Student: The target is a polyhydroxyalkanoic acid synthase from Alphaproteobacteria, with this sequence: MGSPISVDLPHKLGAAEARRRIQNGIGGLDRHLPAGARAEHHWSGERMNLKVVALGQEVSATIDVEETYVRVQVQLPPFLSFFGSTIEGLLRRHGTELLEDRSGGRRSG

The starting binder is a nanobody of 115 residues: QLQLVESGGGLVQAGGSMRLSCAASRNIVNFIMGWHRQAPGKQRELVAKIFFDLTHYADSVKGRFTISRDNTKNTVYLQMNSLKVEDTAVYYCAAPDPPTNQEYWGQGTQVTVSS

Predicted starting complex, target first:
Amino acid sequence: MGSPISVDLPHKLGAAEARRRIQNGIGGLDRHLPAGARAEHHWSGERMNLKVVALGQEVSATIDVEETYVRVQVQLPPFLSFFGSTIEGLLRRHGTELLEDRSGGRRSG
Amino acid sequence: QLQLVESGGGLVQAGGSMRLSCAASRNIVNFIMGWHRQAPGKQRELVAKIFFDLTHYADSVKGRFTISRDNTKNTVYLQMNSLKVEDTAVYYCAAPDPPTNQEYWGQGTQVTVSS
């Protein structure tokens, strides 16, 4: 019905570290989901395929990990289409935080 | 069966604020809850929707209205700030139920904004 959400998240981690952070973040995803929701994921090369099922409805996403950015694409069921721009904003904010290079800003001493 | 009862409407001067409440007869956690409004002589229009932490607003109210809910009280709220005469309408609480195609509606509460 609507177009999929697509977000590119730049980073300076390199693909291996970015992949590791995404895998760790997915491992804790169900703590942030409503009761009864289920999340499944698998990697195909450098792409994670994610599925979240809640209330008999499915949200699917792909996360493509590259050396300098991550591309997230989300397919929403029709009843969530009203929330598309809000979901995109959340992906940008939380994705940026997840991929932030925390070694910057440290001071010697 | 889901029953919805709106409250909090009334008369307010332009620039003022008002908070509407929608009390539900049972748990609403899995419903998409919304506010609609109907001005005299116009068709009913969507104002805001909420599902878990996701929200959506009509362009005419973005930045001025906030929808929220308290699942422990089975209540949905609409906080309306910076009210304009154009916001004058009967406001309805609604909860569509996609598995059954049934929509539940309240009786409405009148909001009148005077200049």

What is the site like?

Tutor: It is mostly hydrophobic. The target's helices supply F79, L80, T86, I87 and L90, a strand supplies Q57, and loops add P34, L55, G56, F82 and F83. Numbering runs sequentially along each chain, with no antibody scheme. All the structures and binding outcomes here are computed predictions, and none comes from an assay. Each candidate is built on the best design so far, the template, and compared with it.

Student: Is L54I, in the binder's CDR2, favourable or unfavourable for binding?

Tutor: Unfavourable, by prediction. Isoleucine moves the side chain's branch closer to the backbone, but neither the start nor this candidate can be placed reliably on the target, so no contacts explain the difference.

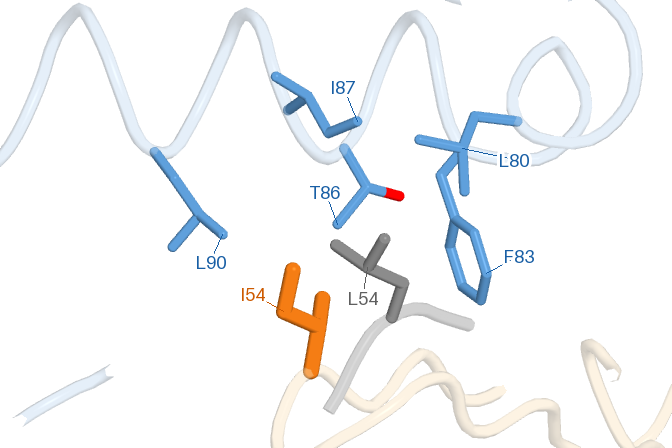
Binder replacement L54I, with the old side chain gray, the new one orange, and target L80, F83, T86, I87 and L90 blue. The close-ups each come from a single predicted structure, whose polar contacts are dashed; the description keeps to bonds found in a majority of the models.

Student: What is the expected outcome of H56A, also in CDR2?

Tutor: Binding is likely improved, and this becomes the template. With histidine there is no dependable binding arrangement; with alanine one emerges, and A56 rests against target F82 and F83. A methyl group may fit beside those rings where the larger, more polar histidine does not.

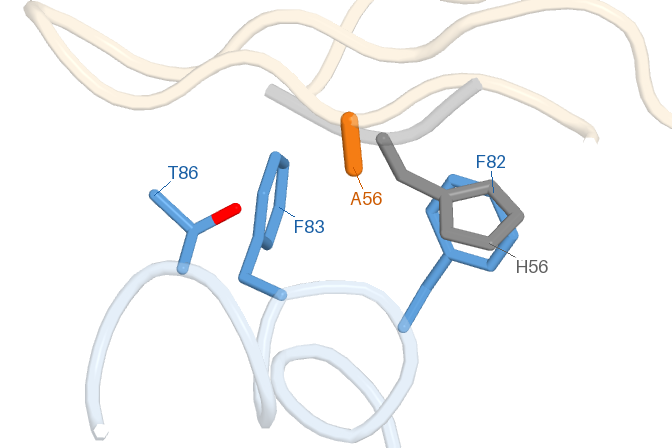
Binder replacement H56A beside target F82, F83 and T86.

Student: Following F52I in CDR2, how does the binder compare with the template?

Tutor: It is predicted to bind comparably, so F52 stays. Both side chains lie against target P34, which suggests that this contact can do without an aromatic ring.

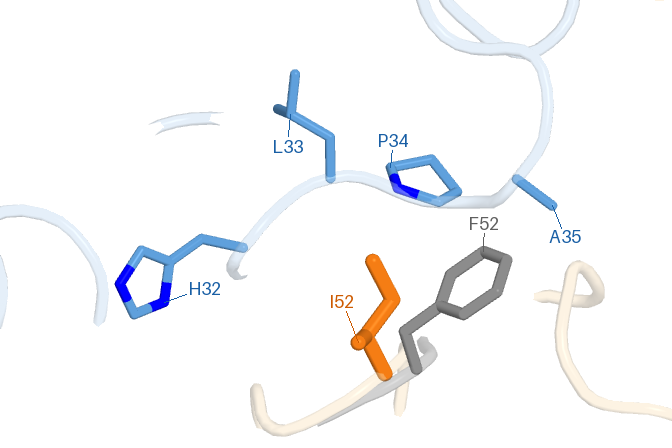
Binder replacement F52I with target H32, L33, P34 and A35.

Student: Is A56L an upgrade or a downgrade?

Tutor: A predicted downgrade. Alanine sits against target F82 and F83, whereas the leucine candidate has no trustworthy placement. Leucine is hydrophobic too, so its size is the likely difficulty, as it may be for histidine.

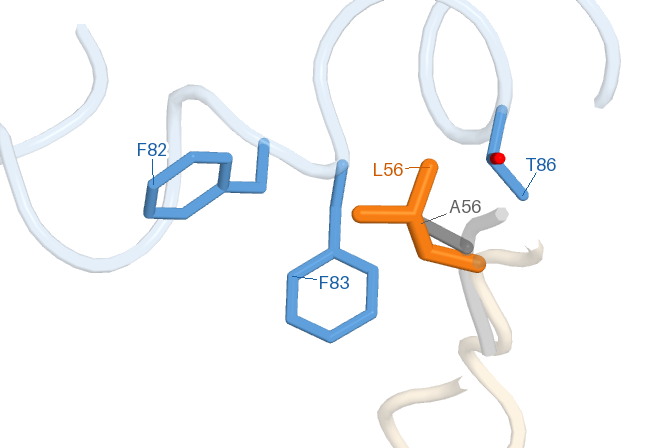
Binder replacement A56L near target F82, F83 and T86.

Student: Would I regret ordering A56G?

Tutor: Probably; modelled binding gets worse. Glycine removes the methyl group that meets target F82 and F83, and the binder's position becomes uncertain. This template may depend on that small contact, or on alanine's stiffer backbone.

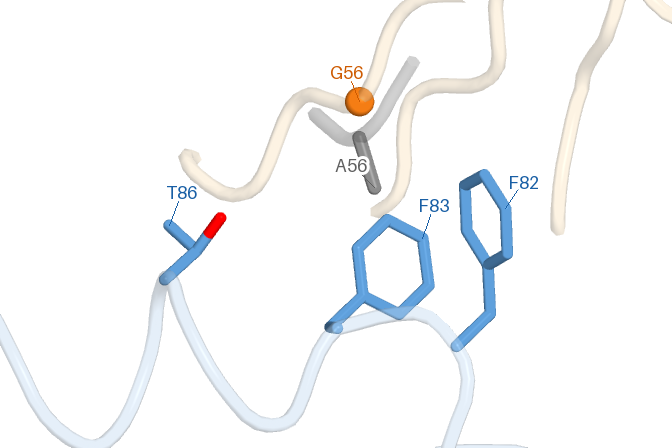
Binder replacement A56G alongside target F82, F83 and T86.

Student: True or false: with T55Q in CDR2, the binder holds the target less tightly.

Tutor: False; predicted binding is roughly equal, and T55 stays. Either residue makes a hydrogen bond to target T86 through its own backbone, which probably explains why the side chain matters little.

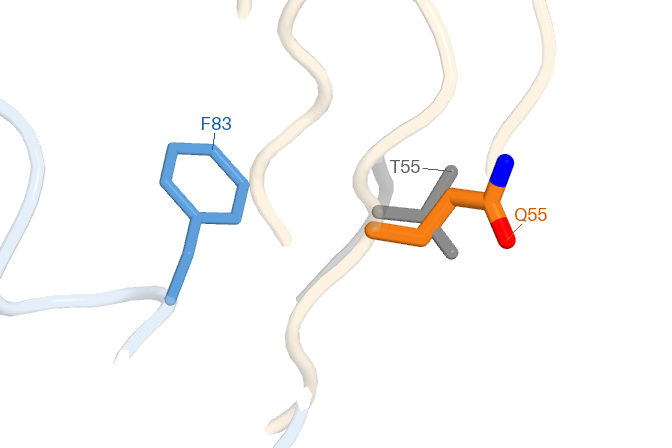
Binder replacement T55Q with target F83.

Student: Is L54F favourable or unfavourable?

Tutor: Unfavourable in the prediction. In the template, L54 nestles against target F83 and I87, but with phenylalanine no reliable arrangement appears. Both residues are hydrophobic, so the broad, rigid ring may simply be a poor shape for this spot.

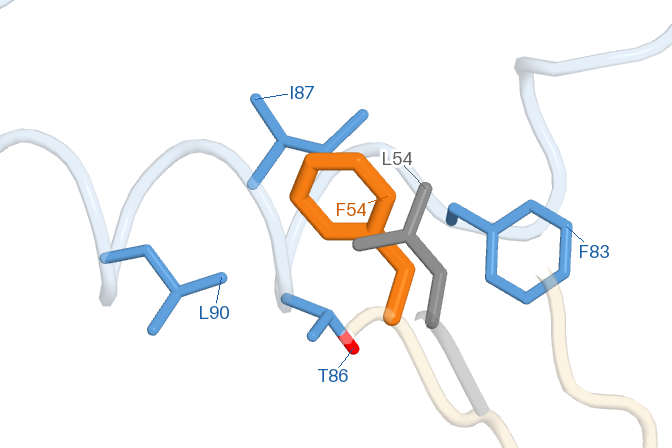
Binder replacement L54F with target F83, T86, I87 and L90.

Student: What should I expect from I50Y in CDR2?

Tutor: Binding is likely comparable, so the template keeps I50. Both residues only graze target F83. Elsewhere, binder F52 gains contact with target H32 and L33, while binder N30 loses contact with target L55, a reshuffle with no apparent net benefit.

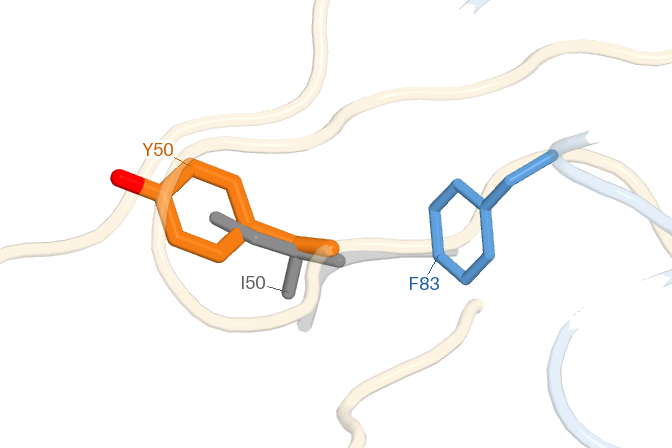
Binder replacement I50Y next to target F83.

Student: How does the binder compare after P96Y, in CDR3?

Tutor: It is predicted to bind far better, and this is the new template. Proline has no consistent contact with the target, whereas tyrosine lies against target F79. Binder P98 also gains contact with target L55. The pairing of aromatic rings plausibly buries more hydrophobic surface, though removing proline may also let the loop settle differently.

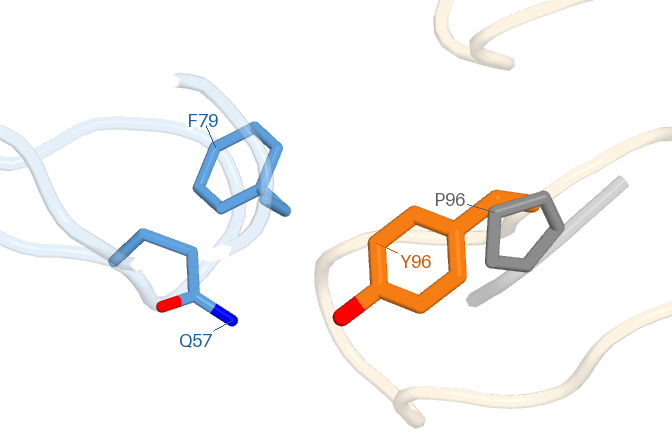
Binder replacement P96Y with target Q57 and F79.

Student: Is I32L in CDR1, together with P99Y in CDR3, an upgrade or a downgrade?

Tutor: A computed upgrade, and both are carried forward. Binder L32 meets target F79 and F83, as isoleucine does. Y99 keeps proline's contact with target L55, adds one with target G56, and forms a backbone-to-backbone hydrogen bond with L55. Binder P98 also comes to rest against target Q57. Unlike proline, tyrosine has a backbone NH to donate, which could be relevant, but the replacements arrive together and neither can take the credit alone.

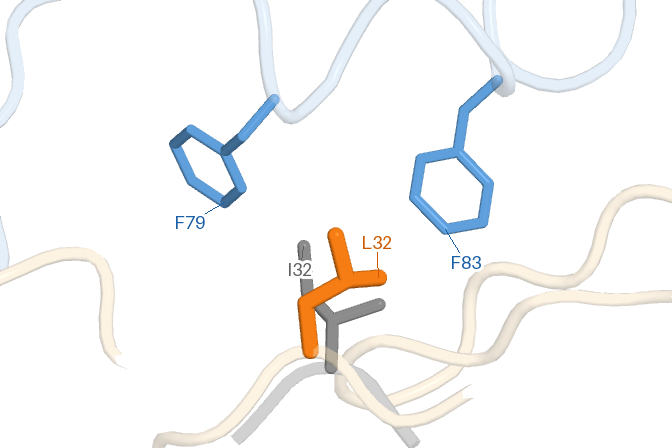
Binder replacement I32L with target F79 and F83.

Student: Binding-wise, is L32M something I'd regret?

Tutor: Not really; expected binding is about unchanged, and L32 stays. Methionine is flexible and nonpolar, and it covers target F79 and F83 as leucine does.

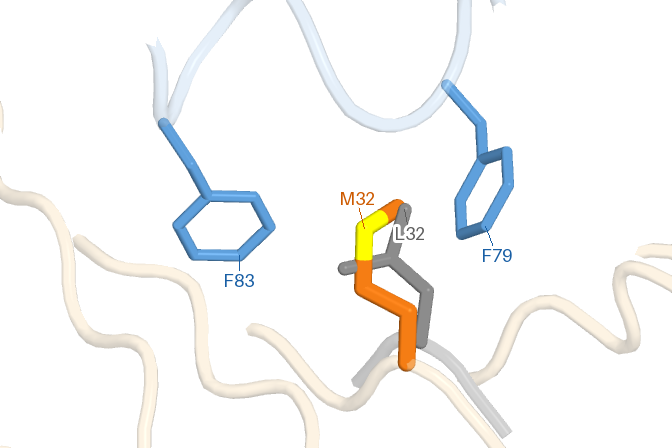
Binder replacement L32M beside target F79 and F83.

Student: True or false: the L32V candidate binds less tightly than the template.

Tutor: False; the two are modelled as roughly equal, so the template stands. Even the shorter valine reaches target F79 and F83. This position seems to accept several hydrophobic shapes.

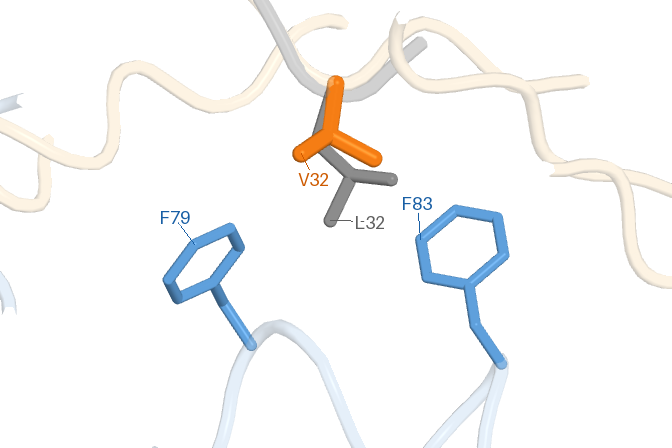
Binder replacement L32V near target F79 and F83.

Student: Would you call L54K favourable or unfavourable?

Tutor: Strongly unfavourable, as predicted. Leucine lies against target F83 and I87, while the lysine candidate cannot be positioned with confidence. Burying a charge against those nonpolar side chains would probably be costly. Since isoleucine and phenylalanine also fall short, both shape and polarity appear to matter here.

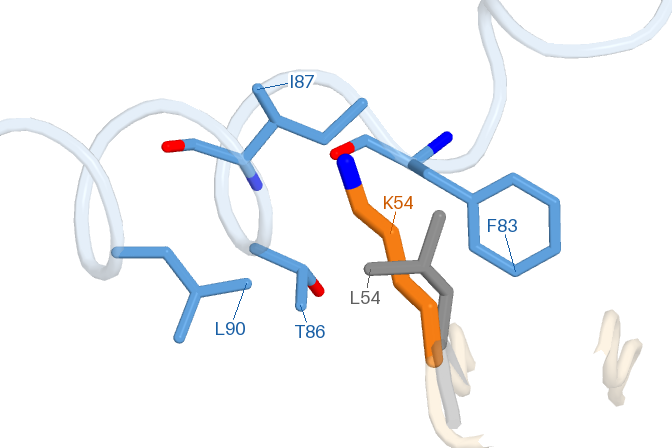
Binder replacement L54K, laid onto the template's pose, with target F83, T86, I87 and L90.

Student: What is the expected result of P98Q in CDR3?

Tutor: Binding is likely much impaired. P98 touches target L55, Q57 and F79, and its backbone hydrogen-bonds to Q57. Glutamine touches the same residues but bonds to the backbone of target L55 instead. Binder F52 gains contact with that leucine, while binder Y99 loses its backbone bond to it. I infer that proline holds the loop in a shape that supports the original bonds, and the new contacts do not compensate.

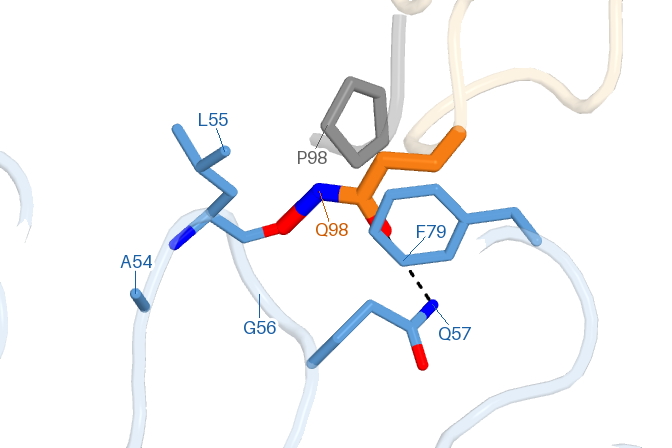
Binder replacement P98Q with target A54, L55, G56, Q57 and F79.

Student: With T55V, how does the binder compare?

Tutor: It is computed to bind comparably, and T55 is retained. Valine swaps threonine's hydroxyl for a methyl group, and the backbone hydrogen bond to target T86 persists. As with glutamine, the side chain seems to matter little.

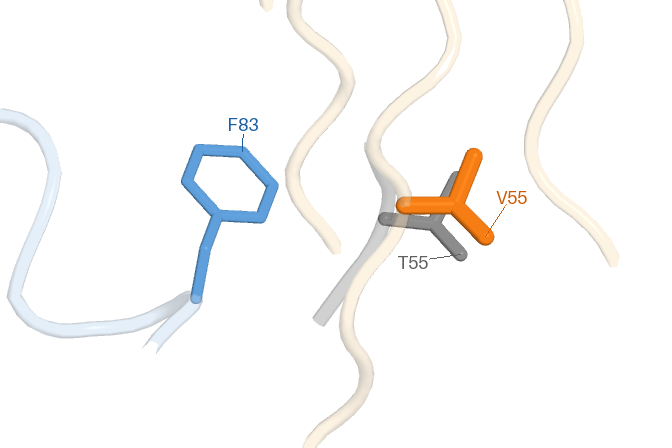
Binder replacement T55V shown with target F83.

Student: Do N30I in CDR1 and P98D in CDR3 make an upgrade or a downgrade?

Tutor: A large predicted downgrade. In the template, N30 touches target L55, and P98 meets target L55, Q57 and F79, with its backbone bond to Q57. The candidate has no credible placement. Aspartate removes proline's constraint and brings a charge near nonpolar residues, which would fit the P98Q result, but a contribution from N30I cannot be excluded.

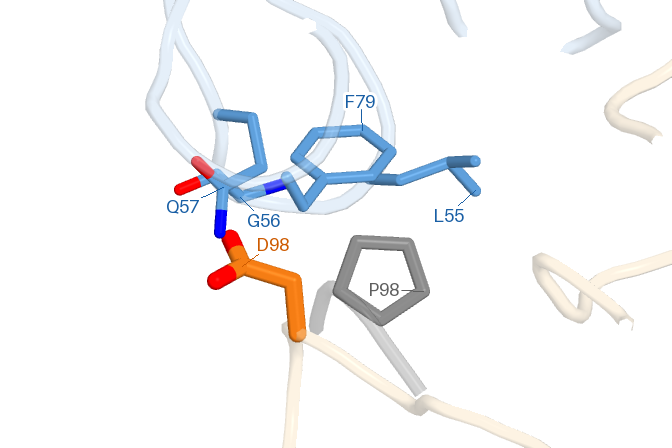
Binder replacement P98D, laid onto the template's pose, with target L55, G56, Q57 and F79.

Student: Would I regret ordering A56G on the current template?

Tutor: Not really; predicted binding is about the same, and A56 stays. Glycine only brushes target F82 and F83, where alanine sits snugly. The same replacement hurts the earlier template, so the contacts added since then in CDR3 may make this one dispensable. A replacement's effect can depend on the rest of the interface.

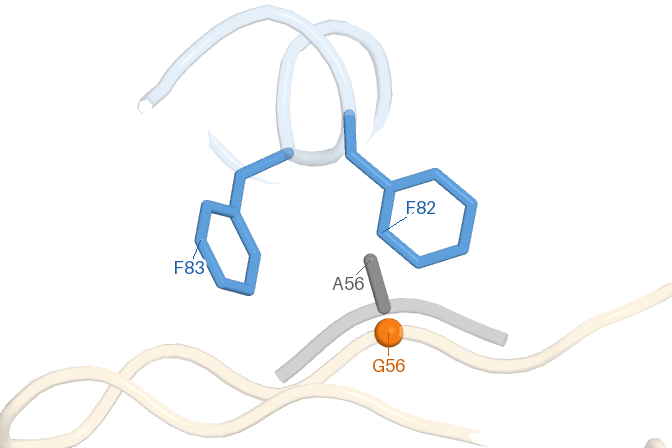
Binder replacement A56G with target F82 and F83.

Student: Which design is best overall?

Tutor: The one carrying I32L, H56A, P96Y and P99Y. It is predicted to bind far better than the start, with moderate confidence in its modelled interface. Its sequence is: QLQLVESGGGLVQAGGSMRLSCAASRNIVNFLMGWHRQAPGKQRELVAKIFFDLTAYADSVKGRFTISRDNTKNTVYLQMNSLKVEDTAVYYCAAYDPYTNQEYWGQGTQVTVSS

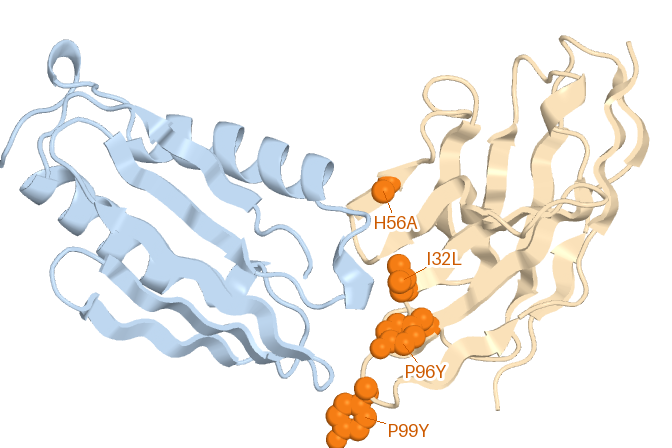
The whole final complex, with the target pale blue, the binder pale orange, and side chains that differ from the start as orange spheres.

Student: So what does this target want from a binder?

Tutor: The predictions favour well-fitted hydrophobic cover for target F79, F82 and F83. In the binder's CDR2, that means leucine at 54, against target F83 and I87, and a small residue at 56, where alanine is more dependable than glycine. Binder F51 spans target L55, F79, L80 and F83, binder K49 meets target F82 and F83, and framework L46 meets target F82, though no candidate varies these three.

In CDR3, the predictions favour tyrosine at 96 against target F79, and proline at 98 beside target L55 and Q57. Tyrosine at 99 adds a backbone bond to target L55, although its benefit appears only in combination with I32L. There is more freedom at binder 32 and 52, which accept the nonpolar alternatives tried, at 55, which bonds through its backbone, and at 50, which hardly reaches the target.

The predictions argue against bulk at binder 56, a charge or a different shape at 54, and giving up the proline at 98.